Substitutions in a minibinder against a GIY-YIG domain protein

The target is a GIY-YIG domain-containing protein from a Dehalococcoidia bacterium.

Target sequence: MARNVYVLLNFTRKERYYGTTEKPVRQRVKEQRSGGTIAIRHWNWARDDIRYRTLATGLPDSKAIEKAHKLESRKPPKGWKTIQTGGR

Starting binder: QEEEGDENDVTISDPELLRKIRKKFPDFNTEDDGVFAVQADLGGKKVSIVASTKDGKLTASKSDLEKILAALSQ

A model of the two together, with the target as the first chain:
Amino acid sequence: MARNVYVLLNFTRKERYYGTTEKPVRQRVKEQRSGGTIAIRHWNWARDDIRYRTLATGLPDSKAIEKAHKLESRKPPKGWKTIQTGGR
Amino acid sequence: QEEEGDENDVTISDPELLRKIRKKFPDFNTEDDGVFAVQADLGGKKVSIVASTKDGKLTASKSDLEKILAALSQ
């Protein structure tokens, strides 16, 4: 199974969110914009400056999850917070 | 809502350009894979700039690259 790794960056709140998905990342982010991701439900997609980047594509599921988990555990830049999800 | 795609990414490999970027943005990451994310003041406006890093190289959309180059010009 091919799984992609990506990051959401909320410049308004200085929060970042790492995720994985089997879907094209653009499609996954569009779904998240509509709600349903509890960890970022406090984000205001209409007003916040939210950007995203694909970090890896086509990984085996376990490799994608491992990569997201490692990224999530890194110290964030000054003033930023990494939302903790457990590398899902 | 802003630049969403990274379909038209450009990879910056030029060591001199990378050095200038790291000098302008001291928080530019190390050699680990990751994200370069900053806010810059360009012409009196705050803009967000996002790029990916891997193996000492930087990958960004054309739009983000234009912002990087504009920031280096100030």

All structures and changes in binding described here are computed predictions, with no measurement behind them.

What does I49L, in the binder's third strand, do to the starting design?

Prediction: Affinity is predicted to decrease. I49 only grazes the target's F11 and R51, and leucine grazes F11 alone. The binder's Q39 also leaves F11, and its S48 loses a hydrogen bond to R51. Changing the side chain's branching may disturb these neighbors. The starting design remains the current lead.

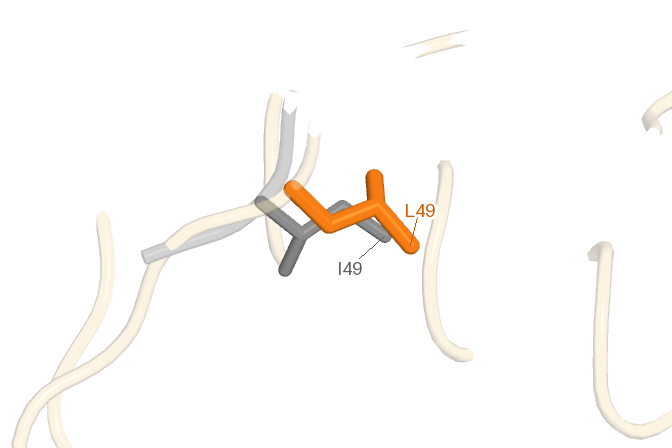
Close-up of I49L, old side chain gray and new orange, with no target residue near enough to appear in the blue used for the target. Throughout, dashed lines are the polar contacts of just the one model drawn; the discussion ignores those that don't recur across predictions.

How does E31D, which shortens an acidic side chain in a binder loop, compare?

Prediction: Predicted affinity increases. Neither residue has a lasting contact with the target, so the contacts do not explain the gain. This mutant becomes the current lead.

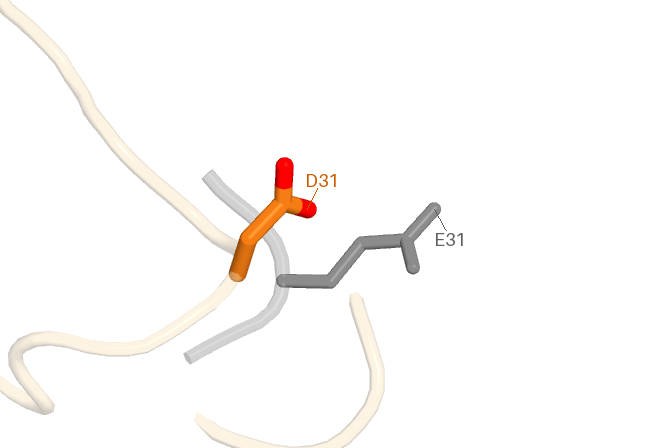
Close-up of E31D, with no target residue near enough to show.

What follows from V50S in the third strand?

Prediction: There is a large decrease in predicted affinity. Valine rests against the target's L9, F11, R51 and R53, while serine reaches only F11. The binder's Q39 and S48 again lose their contact with F11 and hydrogen bond to R51, respectively. A small polar side chain probably covers this patch of hydrophobic residues and arginine stems poorly. V50 stays.

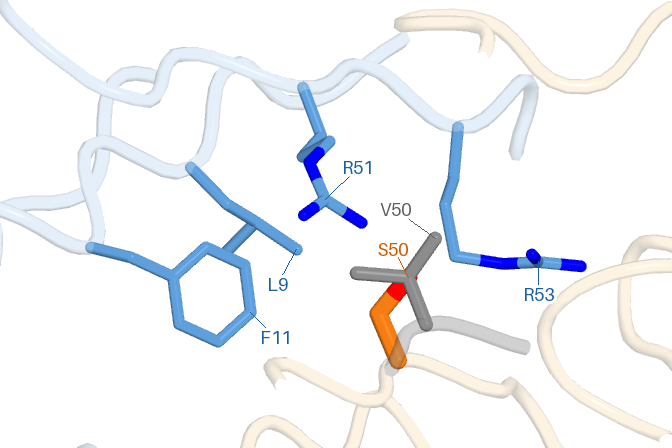
V50S beside the target's L9, F11, R51 and R53.

How does F36Y/Q39Y/V50P, spanning the second and third strands, fare?

Prediction: Predicted affinity decreases sharply, and the mutant cannot be placed reliably on the target. Beforehand, F36 has no persistent contact, Q39 lies against the target's F11, and V50 covers the patch around L9. Proline lacks the backbone NH used in strand pairing and is a plausible cause, though the tyrosines may contribute. None is kept.

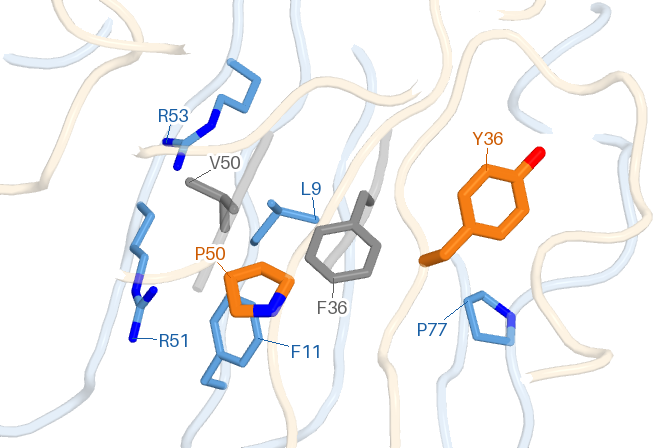
V50P and F36Y with the target's L9, F11, R51, R53 and P77.

What is the effect of Q1E at the binder's N-terminus?

Prediction: Predicted affinity is essentially unchanged. Glutamine only brushes the target's R33, and glutamate forms no stable contact despite its complementary charge. The current lead keeps Q1.

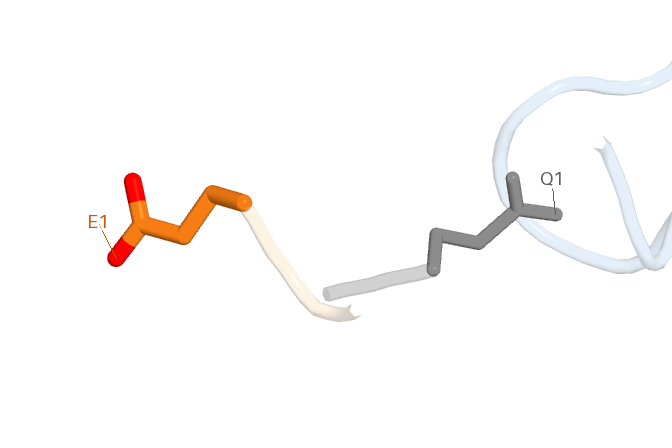
Q1E, with the old binder overlaid on the new pose and no target residue near enough to show.

What happens with A60E/D64G, in the fourth strand and second helix?

Prediction: The pair greatly decreases predicted affinity and leaves no dependable bound arrangement. In the current lead, A60 lightly touches the target's R53 and D64 forms a salt bridge with R51. Glycine removes that charge and tends to loosen helices, while glutamate may crowd the space alanine occupies. Their effects cannot be separated, and both are dropped.

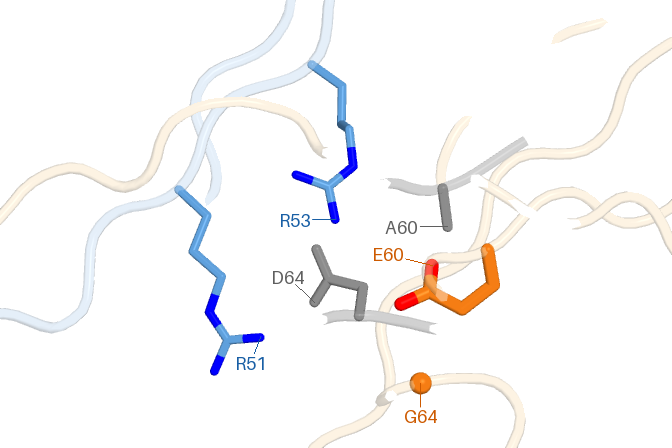
A60E and D64G near the target's R51 and R53.

What do the loop substitutions D6E/N29E do together?

Prediction: They increase predicted affinity. Neither old residue holds a steady contact in the current lead, although D6 does meet the target's R53 and T54 in the starting design. E6 lies along Y52, R53 and T54, forms a salt bridge with R53, and hydrogen bonds to T54, including its backbone. E29 pairs with the target's R16 and R74. The binder's D33 also regains a salt bridge to the target's K67, while a few contacts elsewhere lapse. Glutamate's reach and charge appear to suit these arginines, though neither substitution can be credited alone. Both enter the current lead.

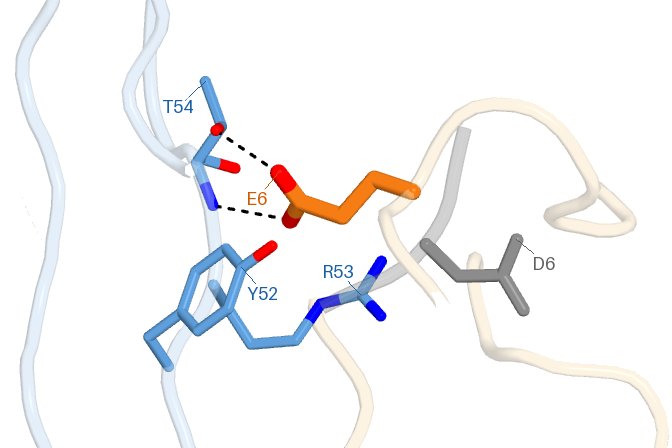
D6E with the target's Y52, R53 and T54.

How does F28E/Q39M/T53I, changing a loop and the second and third strands, perform?

Prediction: An increase in affinity is predicted. E28 skims the target's P77, where phenylalanine had no regular contact. M39 lies against F11 as glutamine did, and binder position 53 stays out of contact. The binder's V35 gains contact with R53 and its S48 recovers the hydrogen bond to R51, although its K54 now sits near the target's like-charged K67. Nonpolar methionine may suit the aromatic ring better, but its share is not isolated. All three are carried forward.

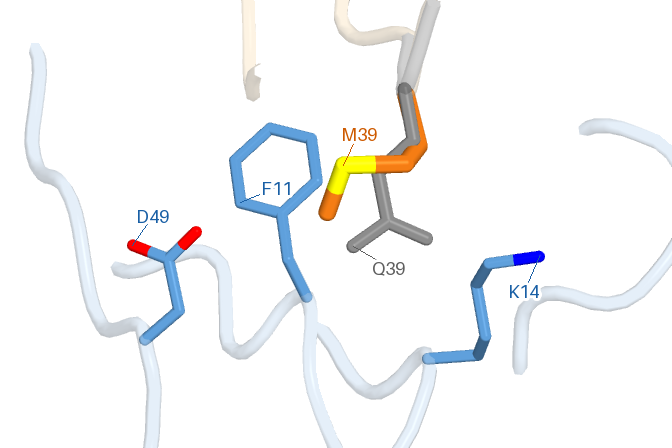
Q39M with the target's F11, K14 and D49.

What comes of E4Q/S52E/D64E, in the N-terminal loop, third strand and second helix?

Prediction: Predicted affinity decreases by a wide margin. Q4 trades a glancing contact with the target's R26 for contact with R51 and Y52, including a backbone hydrogen bond to Y52. E64 preserves the salt bridge to R51. E52 just reaches R53, whereas serine also skimmed T54 and L55. The binder's D32 gains a salt bridge to R74, but its E6 loses the one to R53, and its D27 leaves K78. The bulkier E52 might disturb the area around R53, though the cause is unresolved. The current lead stands.

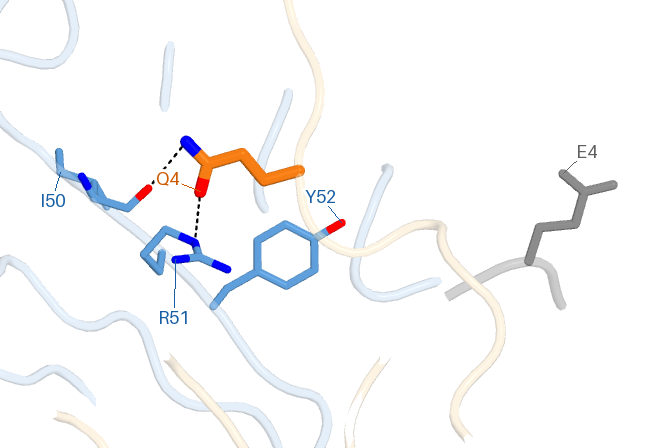
E4Q with the target's I50, R51 and Y52, the old binder overlaid on the new pose.

What does lengthening a first-strand acid with D9E do?

Prediction: It decreases predicted affinity. Both acids form a salt bridge with the target's R53, and the binder's S52 gains a hydrogen bond there. However, the binder's E29 loses its bridges to R16 and R74, and its D32 loses a backbone hydrogen bond to R74. The longer side chain may preserve its own pairing at the cost of the fit farther away. D9 is retained.

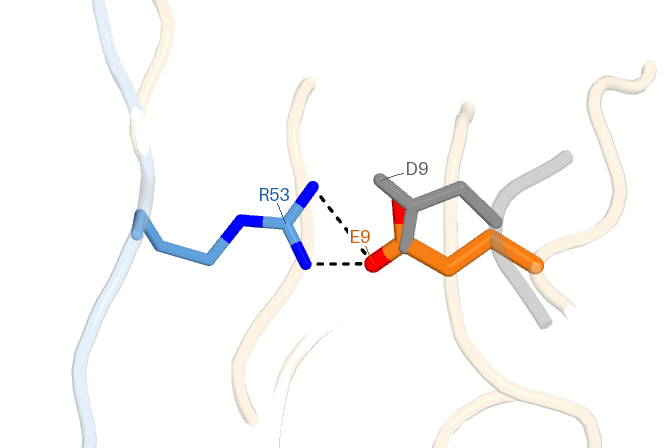
D9E next to the target's R53.

How do the loop substitutions E6D/D27S compare with the current lead?

Prediction: Predicted affinity decreases. D6 still touches the target's R53 and hydrogen bonds to T54, but lacks glutamate's salt bridge to R53 and contact with Y52. S27 gives up aspartate's contact with K78. The binder's E4 gains backbone hydrogen bonds with R51 and Y52, while E29 and D32 lose their links to R16 and R74. Shorter reach at position 6 and lost charge at 27 could both matter. Neither is adopted.

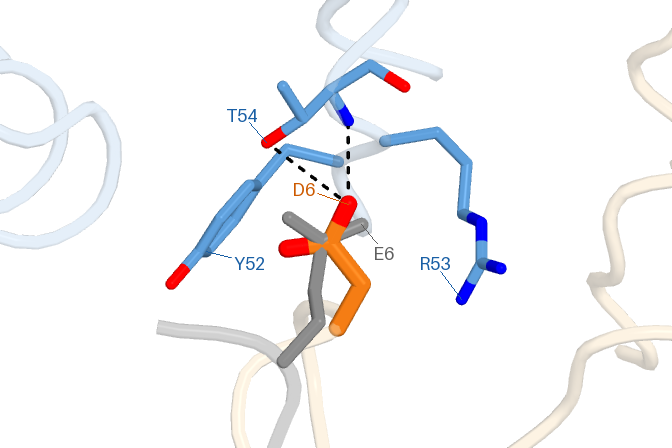
E6D alongside the target's Y52, R53 and T54.

What about E6D/D9A, in the N-terminal loop and first strand?

Prediction: This mutant shows a decrease in predicted affinity. D6 keeps the hydrogen bonds to the target's T54, but neither it nor A9 forms a salt bridge with R53. The binder shifts, gaining backbone hydrogen bonds through E4 and G5 while losing D27's contact with K78 and E29's bridges to R16 and R74. The new bonds apparently do not make up for the lost charge pairing. E6 and D9 stay.

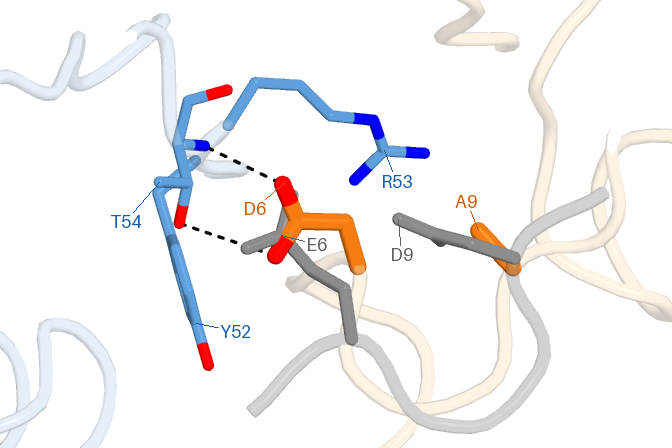
E6D and D9A with the target's Y52, R53 and T54.

What results from D32E/G34K, where a loop runs into the second strand?

Prediction: A decrease in affinity is expected. D32 makes a backbone hydrogen bond to the target's R74, and G34 lies just within reach of L55 and R74. Neither replacement keeps a steady contact. The binder's D27, E29 and V35 also lose hold of K78, R74 and L9, respectively. A long, positive lysine may fit badly beside R74, though E32 could share responsibility. Both are set aside.

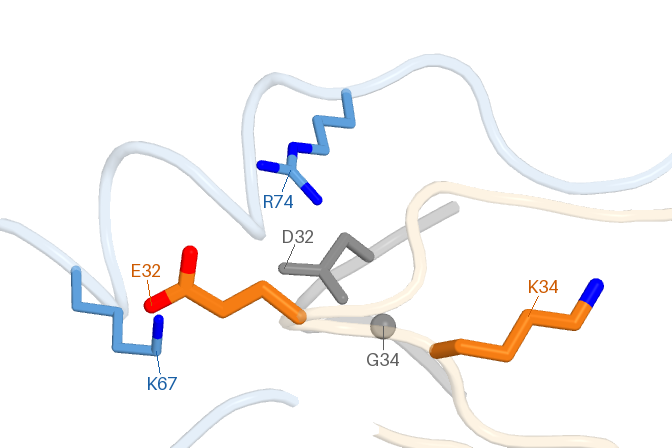
D32E and G34K near the target's K67 and R74.

What does a hydrophobic residue in the N-terminal loop, E3I, do?

Prediction: Predicted affinity stays about level. Glutamate scarcely meets the target's R26, whereas isoleucine nestles against V29, R33, W45 and Y52. The binder's Q1 adds a backbone hydrogen bond to R33, and its E4 a salt bridge to R51. These contacts bring no clear gain, perhaps because pinning down a flexible end has a cost. E3 remains.

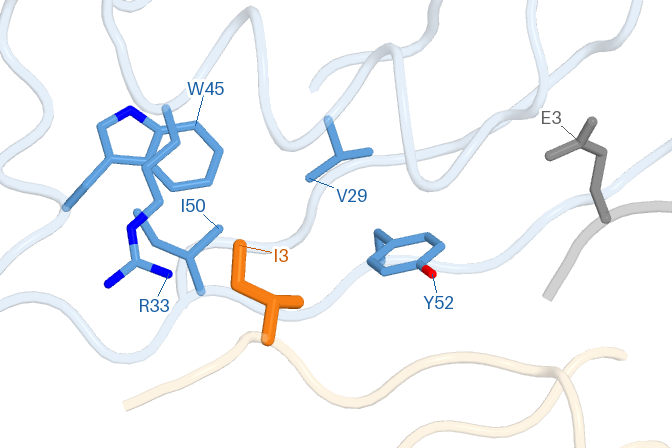
E3I with the target's V29, R33, W45, I50 and Y52, the old binder overlaid on the new pose.

How does E29M/D64P, in a loop and the second helix, turn out?

Prediction: Predicted affinity decreases steeply, with no trustworthy placement of the binder. The substitutions remove the acids that pair with the target's R16 and R74 (position 29) and R51 (position 64), and proline may also distort the helix. Either could be responsible, and neither is kept.

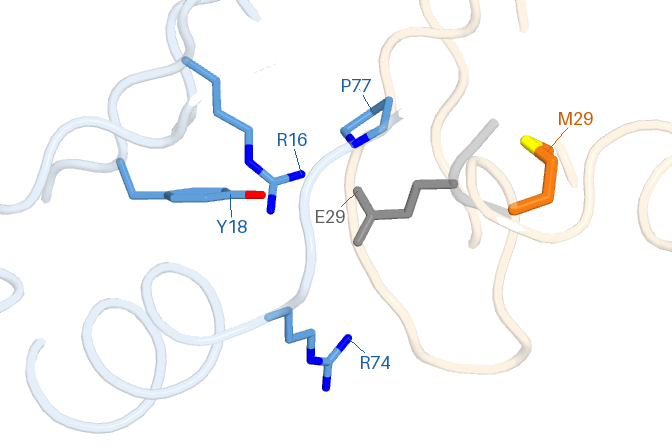
E29M with the target's R16, Y18, R74 and P77.

What does E3A do in the N-terminal loop?

Prediction: There is little change in predicted affinity. A faint contact with the target's R26 gives way to an equally faint one with Y52. Since glutamate, isoleucine and alanine perform alike, this position seems to matter little. The current lead is unchanged.

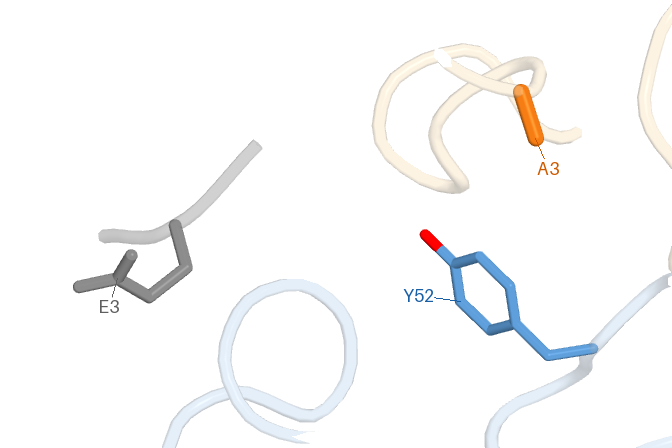
E3A near the target's Y52, the old binder overlaid on the new pose.

The best design overall carries D6E/F28E/N29E/E31D/Q39M/T53I. Its predicted affinity is far higher than that of the starting binder, and its interface is modelled with confidence.

Final binder: QEEEGEENDVTISDPELLRKIRKKFPDEETDDDGVFAVMADLGGKKVSIVASIKDGKLTASKSDLEKILAALSQ

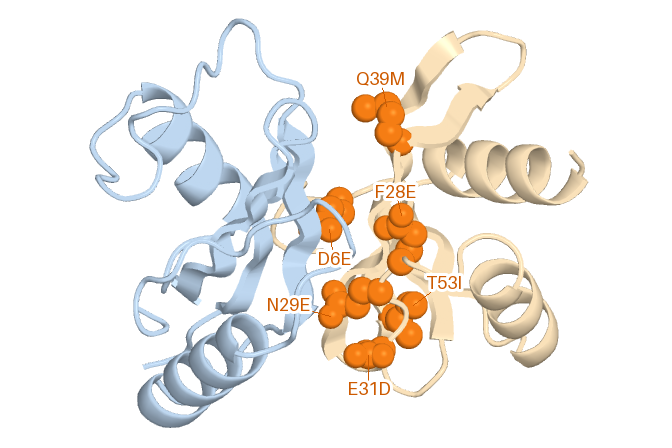
The whole final complex, with the target pale blue, the binder pale orange and side chains that differ from the start as orange spheres.

The predictions favor a binder that covers the target's strand surface around V7, L9 and F11 with nonpolar side chains, here V35, A37, M39 and V50. The evidence is most direct for valine at position 50. The binder's S48 adds hydrogen bonds to D49 and R51, and its T59 a backbone hydrogen bond to R53.

Around that patch, the predictions favor acids of suitable length facing the target's basic residues: E6 and D9 for R53, E29 for R16 and R74, D64 for R51, D33 for K67 and D27 beside K78. Several of these are supported only by modelled contacts or combined substitutions. Aspartate is preferred to glutamate at position 9, and also at 31 for reasons the contacts do not reveal.

The predictions argue against serine at position 50 and leucine at 49 and, less certainly, against proline or glycine replacing the strand and helix residues that meet the target, or bulky charged residues at 34, 52 and 60. Extra contacts at the binder's N-terminus offer little predicted benefit.